The starting design is an antibody Fv modelled against an archaeal ArnR1-like winged helix-turn-helix domain-containing protein.

Target sequence: MMAMGSKRDRVEIMAEILGLCSKPRTKTRVMYGTNLSWKMLKHYLSYMQEHGLLELENNSTKYVTTKRGQDFVEKWSELKALF

Starting design: VH: EVQLVESGGGLVQPGGSLRLSCAASGFTFSDSFMNWVRQAPGKGLEWVGEILDKDHGGTTHYAESVKGRFTISRDDSKNSLYLQMNSLKTEDTAVYYCARAETDDGGGRFRPYGFDPWGQGTTVTVSS VL: DIVMTQTPLSLSVTPGQPASISCKSSQSLVASNGNILLNWVLQKPGQSPQRLIYEASNRASGVPDRFSGSGSGTDFTLKISRVEAEDVGVYYCMQLLDDPTFGQGTKLEIK

Folding the sequences together gives this model.
């Protein structure tokens, strides 16, 4: 239940969520696409919204990746490619 | 043994309202995500909406075609799922099924197992 | 919406012969972690739908091993190695990546 994985594990989970939410997704669909428990997903959604990586669409239960979130994924992919 | 039984269908005029019920047995209803799916006469399947369990906030989500007109609710003490349908249109004519989204009891993770079981359906006819 | 397109829409098969049904999605159904968000559902005549295959290739409990699913990305296939009379019905693919949508259905009949 505790997110005790490596820092790389946490960043990869965020990238998965941001990839899924490149089109608007409900939390149910994010849970299906990442296999995250609600407890873990709630933590990531809160954190990623707070840091401007995700947002809810107006009057919607769907999450969408922001421009900043897209930039995050691109930079992470570029970083991984160096190794 | 695991069963879902829908009821409450009938004939209603456009603009009218109808409330469907789904009685659950043979599983722990309070721990289940529940869905409504409909099938217009001679047509395929169309997802209507979902309601999550209490631990997941009891959150509802709807297809665009019904948003604002239909409301999904649940009463865990009665093992019952409901669909309140308002402002009905002829396009809403269908057999309505309730279905359980199967959950992963072993680790608290949700996998795309799909819907199992499905109820037997209840027919709604919207006609003047 | 993710559009699901099935071919053929209708099949007539001699008992004991194989059948194959194609499902194509308008978007990849593969999440970045490799999860494949595609199910197959069967509706027998006069019955409610029942789950057949989840995650593209996994048979649901009680589904005979003559049913198999395959595919990834946007292209998926359901195969029945030897069709039996009890396999008659309409087969739907369904995606769970977004608000669920179904293919048009493929009606399987016995010749």
């Amino acid at each position: 239940m505790m997110a005790m994985g490596s820092k790389r594990d946490r960043v990869e989970i965020m990238a998965e969520i941001l990839g899924l939410c490149s089109k608007p997704r409900t939390k149910t669909r994010v849970m299906y696409g990442t296999n995250l428990s609600w407890k873990m997903l709630k933590h990531y959604l809160s954190y990623m919204q707070e840091h401007g990586l995700l947002e809810l669409e107006n009057n919607s239960t769907k999450y969408v990746t922001t421009k900043r979130g897209q930039d995050f994924v691109e930079k992470w992919s570029e970083l991984k490619a160096l190794f | 043994e695991v069963q879902l039984v829908e009821s409450g269908g009938g004939l209603v005029q456009p603009g009218g309202s109808l409330r469907l019920s789904c009685a659950a047995s043979g599983f722990t209803f309070s721990d289940s995500f529940m869905n409504w799916v409909r099938q217009a006469p001679g047509k395929g399947l169309e997802w209507v909406g979902e309601i999550l369990d209490k631990d997941h906030g009891g959150t509802t989500h709807y297809a665009e075609s019904v948003k604002g007109r239909f409301t999904i609710s649940r009463d865990d003490s009665k093992n019952s799922l409901y669909l309140q349908m308002n402002s009905l249109k002829t396009e809403d004519t269908a057999v309505y099924y309730c279905a359980r989204a199967e959950t992963d009891d072993g680790g608290g993770r949700f996998r795309p197992y799909g819907f199992d079981p499905w109820g037997q359906g209840t027919t709604v006819t919207v006609s003047s | 919406d993710i559009v699901m397109t099935q071919t053929p829409l209708s099949l007539s098969v001699t008992p004991g012969q194989p059948a194959s049904i194609s499902c194509k999605s308008s978007q990849s159904l593969v999440a970045s972690n490799g999860n494949i968000l595609l199910n197959w559902v069967l509706q027998k005549p006069g019955q409610s739908p029942q789950r057949l295959i989840y995650e593209a290739s996994n048979r649901a409990s009680g589904v005979p091993d003559r049913f198999s699913g395959s595919g990834s990305g946007t292209d998926f296939t359901l195969k029945i190695s030897r069709v039996e009379a009890e396999d008659v019905g309409v087969y739907y693919c369904m995606q769970l990546l977004d608000d669920p949508t179904f293919g048009q259905g493929t009606k399987l009949e016995i010749k």

Numbering is sequential along each chain, and residues without a VH or VL label belong to the target. VH Phe33 rests on Thr28 and Met31, while CDR-H2 meets Lys27 and Trp38. VH Phe110, VH Pro112, VL Leu37 and VL Leu96 gather around Tyr32, and CDR-L1 hydrogen-bonds to the adjoining backbone. Salt bridges join VH Glu50 to Arg29, and the aspartates of CDR-L3 to Arg25 and Lys62.

All structures and binding effects described here are computed, not measured. Each mutant is made from, and compared with, the best design so far, called the baseline.

## VH position 109

With glutamate in place of VH Arg109 in CDR-H3, predicted binding holds steady. The arginine only grazes Asn35 and Ser37, and the glutamate lies against Asn35 without finding a charged partner. The edit is not kept.

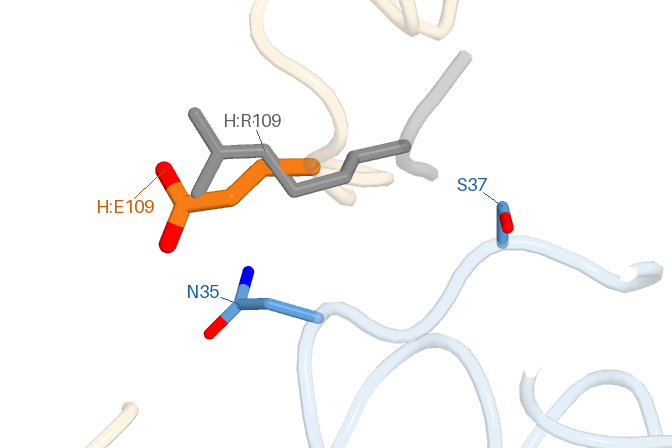
Glutamate in place of VH Arg109 near Asn35 and Ser37, with the old side chain gray, the new one orange and target residues blue. Dashes in these pictures mark polar contacts in a single prediction; some don't hold up in repeat predictions, and the text doesn't count them.

## VL position 100

Aspartate in place of VL Pro100 in CDR-L3 moves predicted binding in neither direction. The proline's contact with Arg29 disappears, perhaps offset by a new backbone hydrogen bond from VL Leu96 to that arginine. The baseline stands.

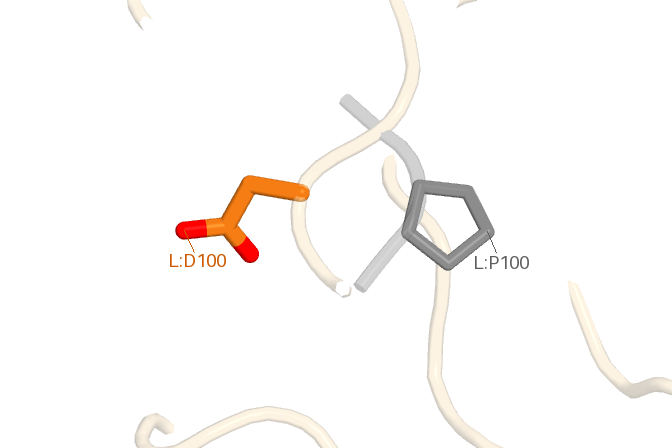
Aspartate in place of VL Pro100, with the old binder laid onto the new pose.

## VH position 55

Glycine in place of VH Asp55 in CDR-H2 is predicted to be affinity-neutral. Both residues bond to Trp38 through their backbone, which may explain why the side chain is dispensable here. The aspartate stays.

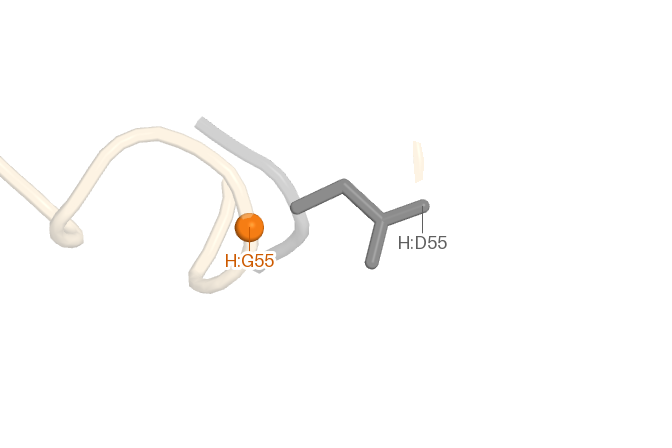
Glycine in place of VH Asp55.

## VH positions 56 and 109

With aspartate in place of VH His56 in CDR-H2 and lysine in place of VH Arg109, predicted binding improves. The histidine touches Met31 and Trp38 and makes a backbone hydrogen bond to Lys27. The aspartate still touches Trp38 but forms a salt bridge with Lys27. Nearby, VH Asp53 gains a hydrogen bond to Trp38, and VH Asp55 pairs with Lys42. Since the new lysine makes no lasting contact, charge pairing in CDR-H2 is a plausible cause, although neither edit is isolated. Both enter the baseline.

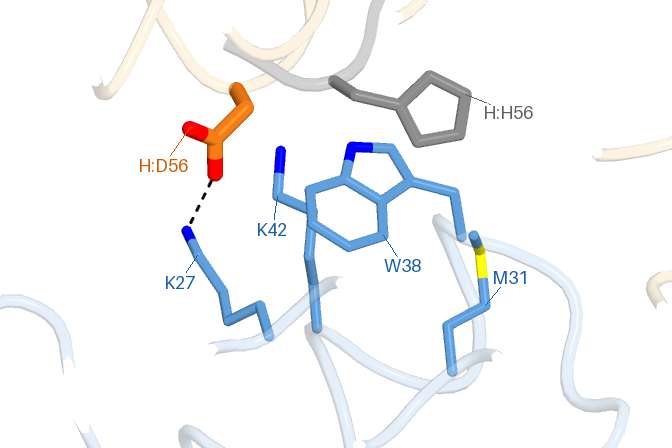
Aspartate in place of VH His56, with Lys27, Met31, Trp38 and Lys42.

## VH position 56 and VL position 99

Glutamate in place of VH Asp56 and serine in place of VL Asp99 in CDR-L3 send predicted binding sharply downward. The aspartates pair with Lys27 and Lys62 respectively. Lengthening one acid and removing the other may disrupt both bridges, but the mutant cannot be placed reliably on the target. It is discarded.

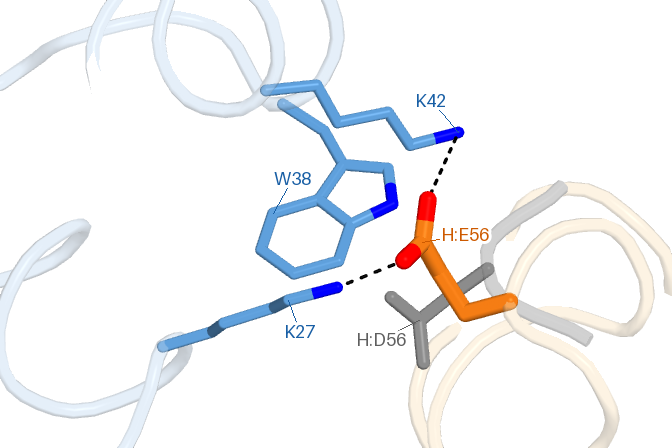
Glutamate in place of VH Asp56, with Lys27, Trp38 and Lys42.

## VH position 55 and VL position 98

Leucine in place of VH Asp55, with tyrosine in place of VL Asp98 in CDR-L3, is computed to reduce affinity. The leucine trades the Lys42 salt bridge for contact with Trp38, which loses its packing with VH Phe33 and VH Leu52 and its bond to VH Asp53. The tyrosine adds packing and a hydrogen bond at Arg25, apparently too little to compensate. Neither edit is kept.

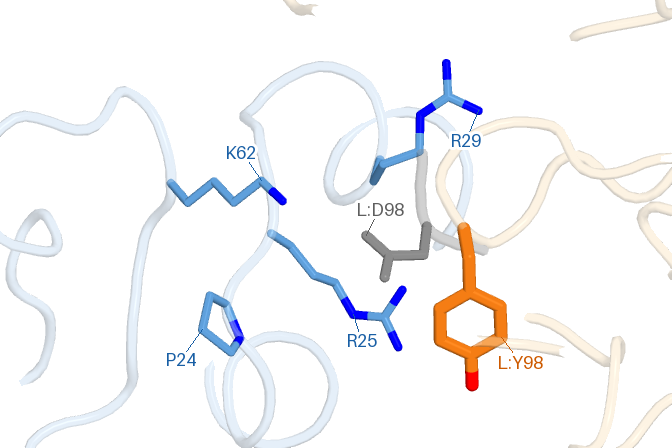
Tyrosine in place of VL Asp98, with Pro24, Arg25, Arg29 and Lys62.

## VH position 33 and VL position 35

With tyrosine in place of VH Phe33 in CDR-H1 and alanine in place of VL Asn35 in CDR-L1, predicted binding weakens greatly. The added hydroxyl may crowd a ring seated on Thr28, Met31 and Trp38, while alanine cannot reproduce the hydrogen bonds to the Tyr32 backbone and the target's Asn35. No dependable structure emerges to test either explanation, and the baseline stands.

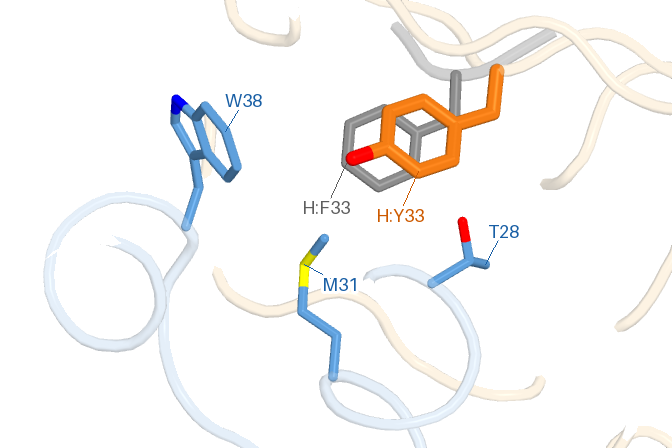
Tyrosine in place of VH Phe33, with Thr28, Met31 and Trp38.

## VH positions 50 and 110

Threonine in place of VH Glu50 in CDR-H2 and methionine in place of VH Phe110 in CDR-H3 lower predicted binding steeply. The edits remove an acid bonded to Thr28 and Arg29 and a ring resting on Ser37. The mutant's pose is uncertain, so its contacts cannot show which loss matters. Both edits are dropped.

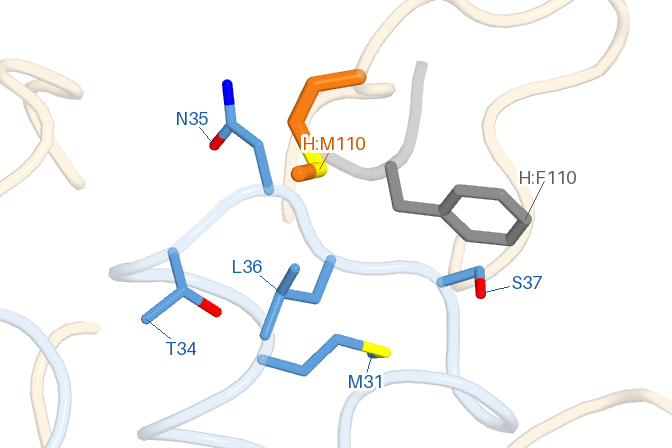
Methionine in place of VH Phe110, laid onto the earlier design's pose, with Met31, Thr34, Asn35, Leu36 and Ser37.

## VL position 100 revisited

Threonine in place of VL Pro100 is predicted to enhance affinity. Where proline only leans on Arg29, threonine hydrogen-bonds to it. Aspartate makes no stable contact here, so the placement of the polar group probably matters more than charge. The threonine is carried forward.

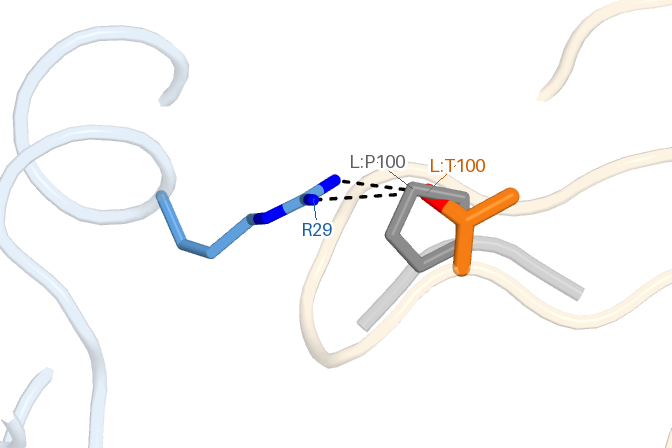
Threonine in place of VL Pro100, beside Arg29.

## VH position 110 and VL position 97

With lysine in place of VH Phe110 and valine in place of VL Leu97 in CDR-L3, modelled binding changes little. The lysine preserves the ring's contacts with Met31 and Trp38, presumably through its hydrocarbon stem, but not those with Leu36 and Ser37. The valine exchanges packing on Arg25 for a backbone hydrogen bond. Neither is adopted.

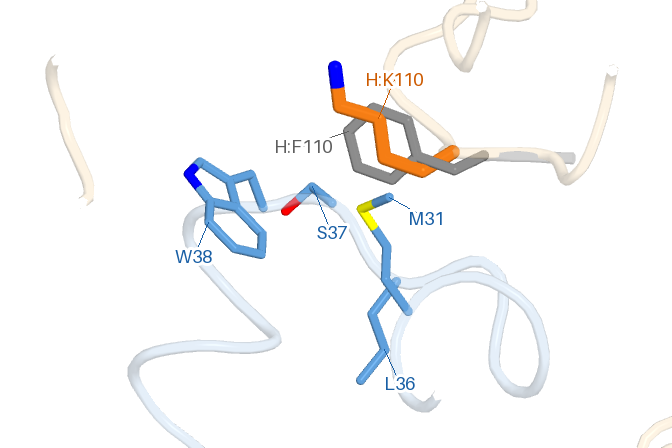
Lysine in place of VH Phe110, with Met31, Leu36, Ser37 and Trp38.

## VH position 108 and VL position 31

Aspartate in place of VH Gly108 in CDR-H3 and serine in place of VL Ala31 in CDR-L1 move predicted binding upward. The serine keeps alanine's fit against Gly33 and adds a hydrogen bond to its backbone. The glycine merely brushes Ser37, and the aspartate has no steady partner in this model. Meanwhile, VH Phe110 leaves Trp38 and engages Tyr32 and Asn35. The gain cannot be assigned to one edit, and both join the baseline.

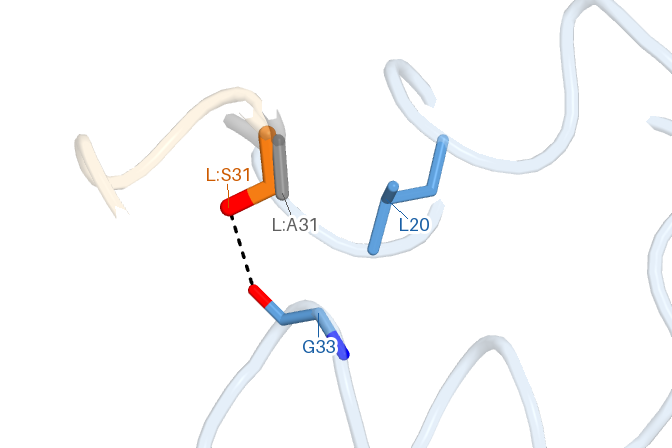
Serine in place of VL Ala31, with Leu20 and Gly33.

## VH position 109 revisited

Glutamate in place of VH Lys109 is computed to enhance affinity. The lysine scarcely reaches Asn35, whereas the glutamate forms a salt bridge with Arg8. VL Glu55 also gains a bond to Asn35, although VH Glu50 loses its bridge to Arg29. Glutamate brings no gain in the starting design, so its access to Arg8 may depend on the intervening edits. It is retained.

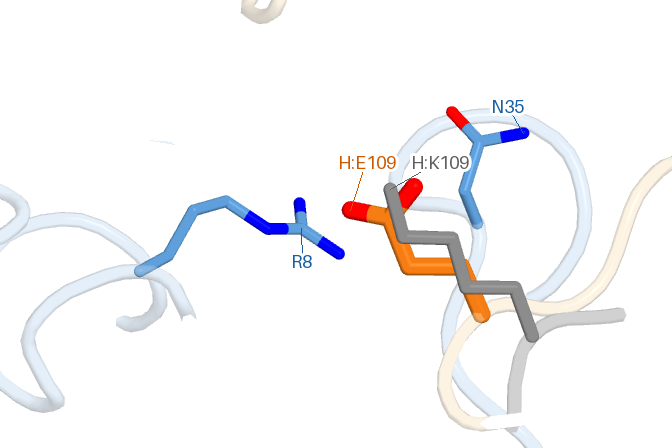
Glutamate in place of VH Lys109, with Arg8 and Asn35.

## VH positions 55 and 112

With tryptophan in place of VH Asp55 and lysine in place of VH Pro112 in CDR-H3, predicted binding weakens severely. The lysine still meets Tyr32, but the binder shifts: the tryptophan lies on Lys23, the Lys42 bridge is gone, and VH Phe33 leaves Thr28 and Trp38. Added bulk, lost charge pairing or a looser CDR-H3 could each contribute. The mutant is set aside.

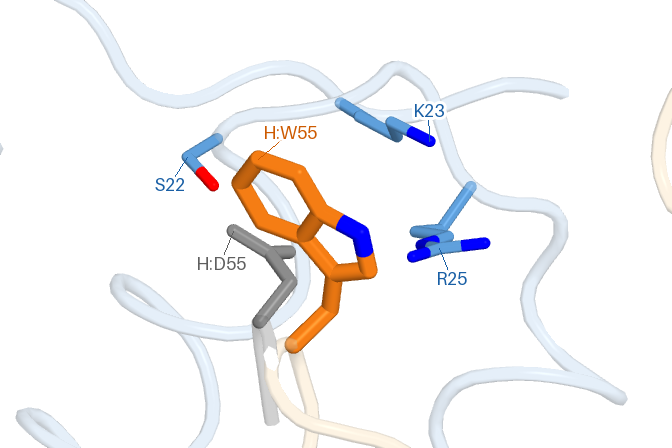
Tryptophan in place of VH Asp55 near Ser22, Lys23 and Arg25, with the old binder laid onto the new pose.

## VL position 35

Arginine in place of VL Asn35 moves predicted binding downward. The bond to the Tyr32 backbone survives, but the target's Asn35 loses its hydrogen bonds to this position, VL Asn33 and VL Glu55. The long side chain seems to disturb a network suited to a compact amide. The asparagine stays.

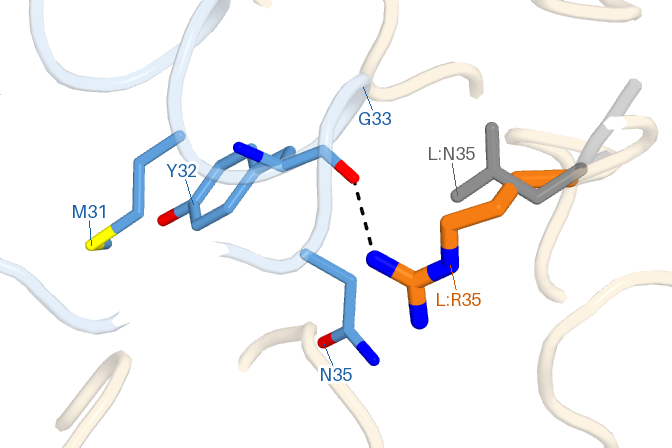
Arginine in place of VL Asn35, with the target's Met31, Tyr32, Gly33 and Asn35.

## VL position 96

Phenylalanine in place of VL Leu96 in CDR-L3 is predicted to reduce affinity greatly. It keeps the Tyr32 contact and adds a backbone bond to Arg29, yet CDR-H2 loses the Lys42 bridge and some packing on Trp38 and Thr61. Local contacts do not explain the drop, though the larger ring may unseat VH. The leucine stays.

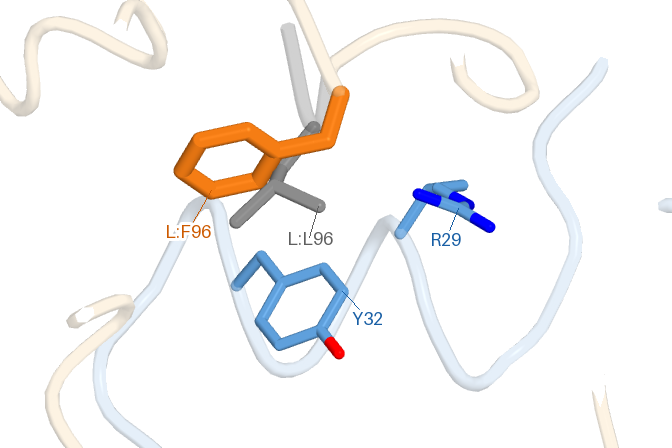
Phenylalanine in place of VL Leu96, with Arg29 and Tyr32.

## VH position 110

With lysine in place of VH Phe110, now as a single edit, predicted binding weakens sharply. Contacts with Met31 and Asn35 persist, but this position's packing on Tyr32 is lost. Lysine may be tolerated in the earlier double mutant because the ring does not touch Tyr32 in that baseline, although the accompanying valine complicates the comparison. The phenylalanine stays.

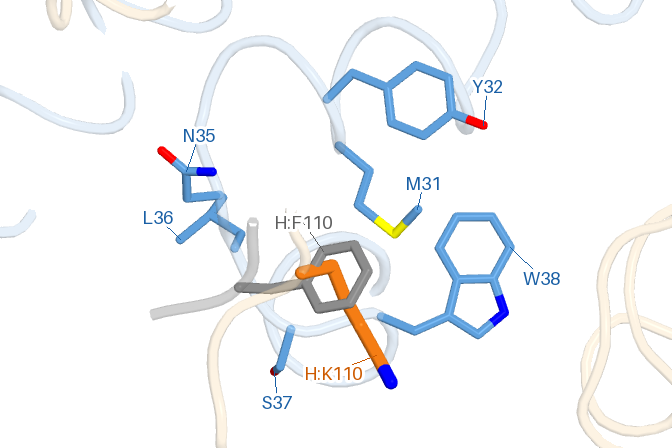
Lysine in place of VH Phe110, with Met31, Tyr32, Asn35, Leu36, Ser37 and Trp38.

## What the target favors

The best design carries VH Asp56, VH Asp108, VH Glu109, VL Ser31 and VL Thr100. It is predicted to bind far better than the starting design, with a confidently modelled interface.

Final design: VH: EVQLVESGGGLVQPGGSLRLSCAASGFTFSDSFMNWVRQAPGKGLEWVGEILDKDDGGTTHYAESVKGRFTISRDDSKNSLYLQMNSLKTEDTAVYYCARAETDDGGDEFRPYGFDPWGQGTTVTVSS VL: DIVMTQTPLSLSVTPGQPASISCKSSQSLVSSNGNILLNWVLQKPGQSPQRLIYEASNRASGVPDRFSGSGSGTDFTLKISRVEAEDVGVYYCMQLLDDTTFGQGTKLEIK

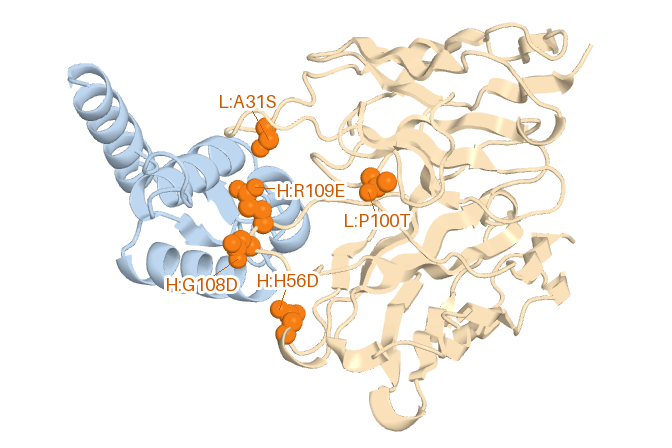
The final complex, with the target pale blue, the binder pale orange and side chains that differ from the start as orange spheres.

The predictions favor a snug hydrophobic center bordered by acids. VH Phe33 and VH Leu52 cover Trp38, while VH Phe110, VH Pro112, VL Leu37 and VL Leu96 surround Tyr32. In the final model, VH Asp55 pairs with Lys42, VH Asp56 with Lys27, VH Asp108 with Lys7 and VH Glu109 with Arg8, while VL Asp98 and VL Asp99 meet Arg25 and Lys62. Small polar side chains suit the spaces between: VL Ser31 at Gly33, VL Asn35 at the target's Tyr32 and Asn35, and VL Thr100 at Arg29.

The predictions disfavor extra bulk at VL positions 35 and 96, and loss of the VH Phe110 ring where it rests on Tyr32. Paired edits suggest, less certainly, avoiding large hydrophobic residues at VH position 55 and preserving VH Phe33 and the acids that already engage the target.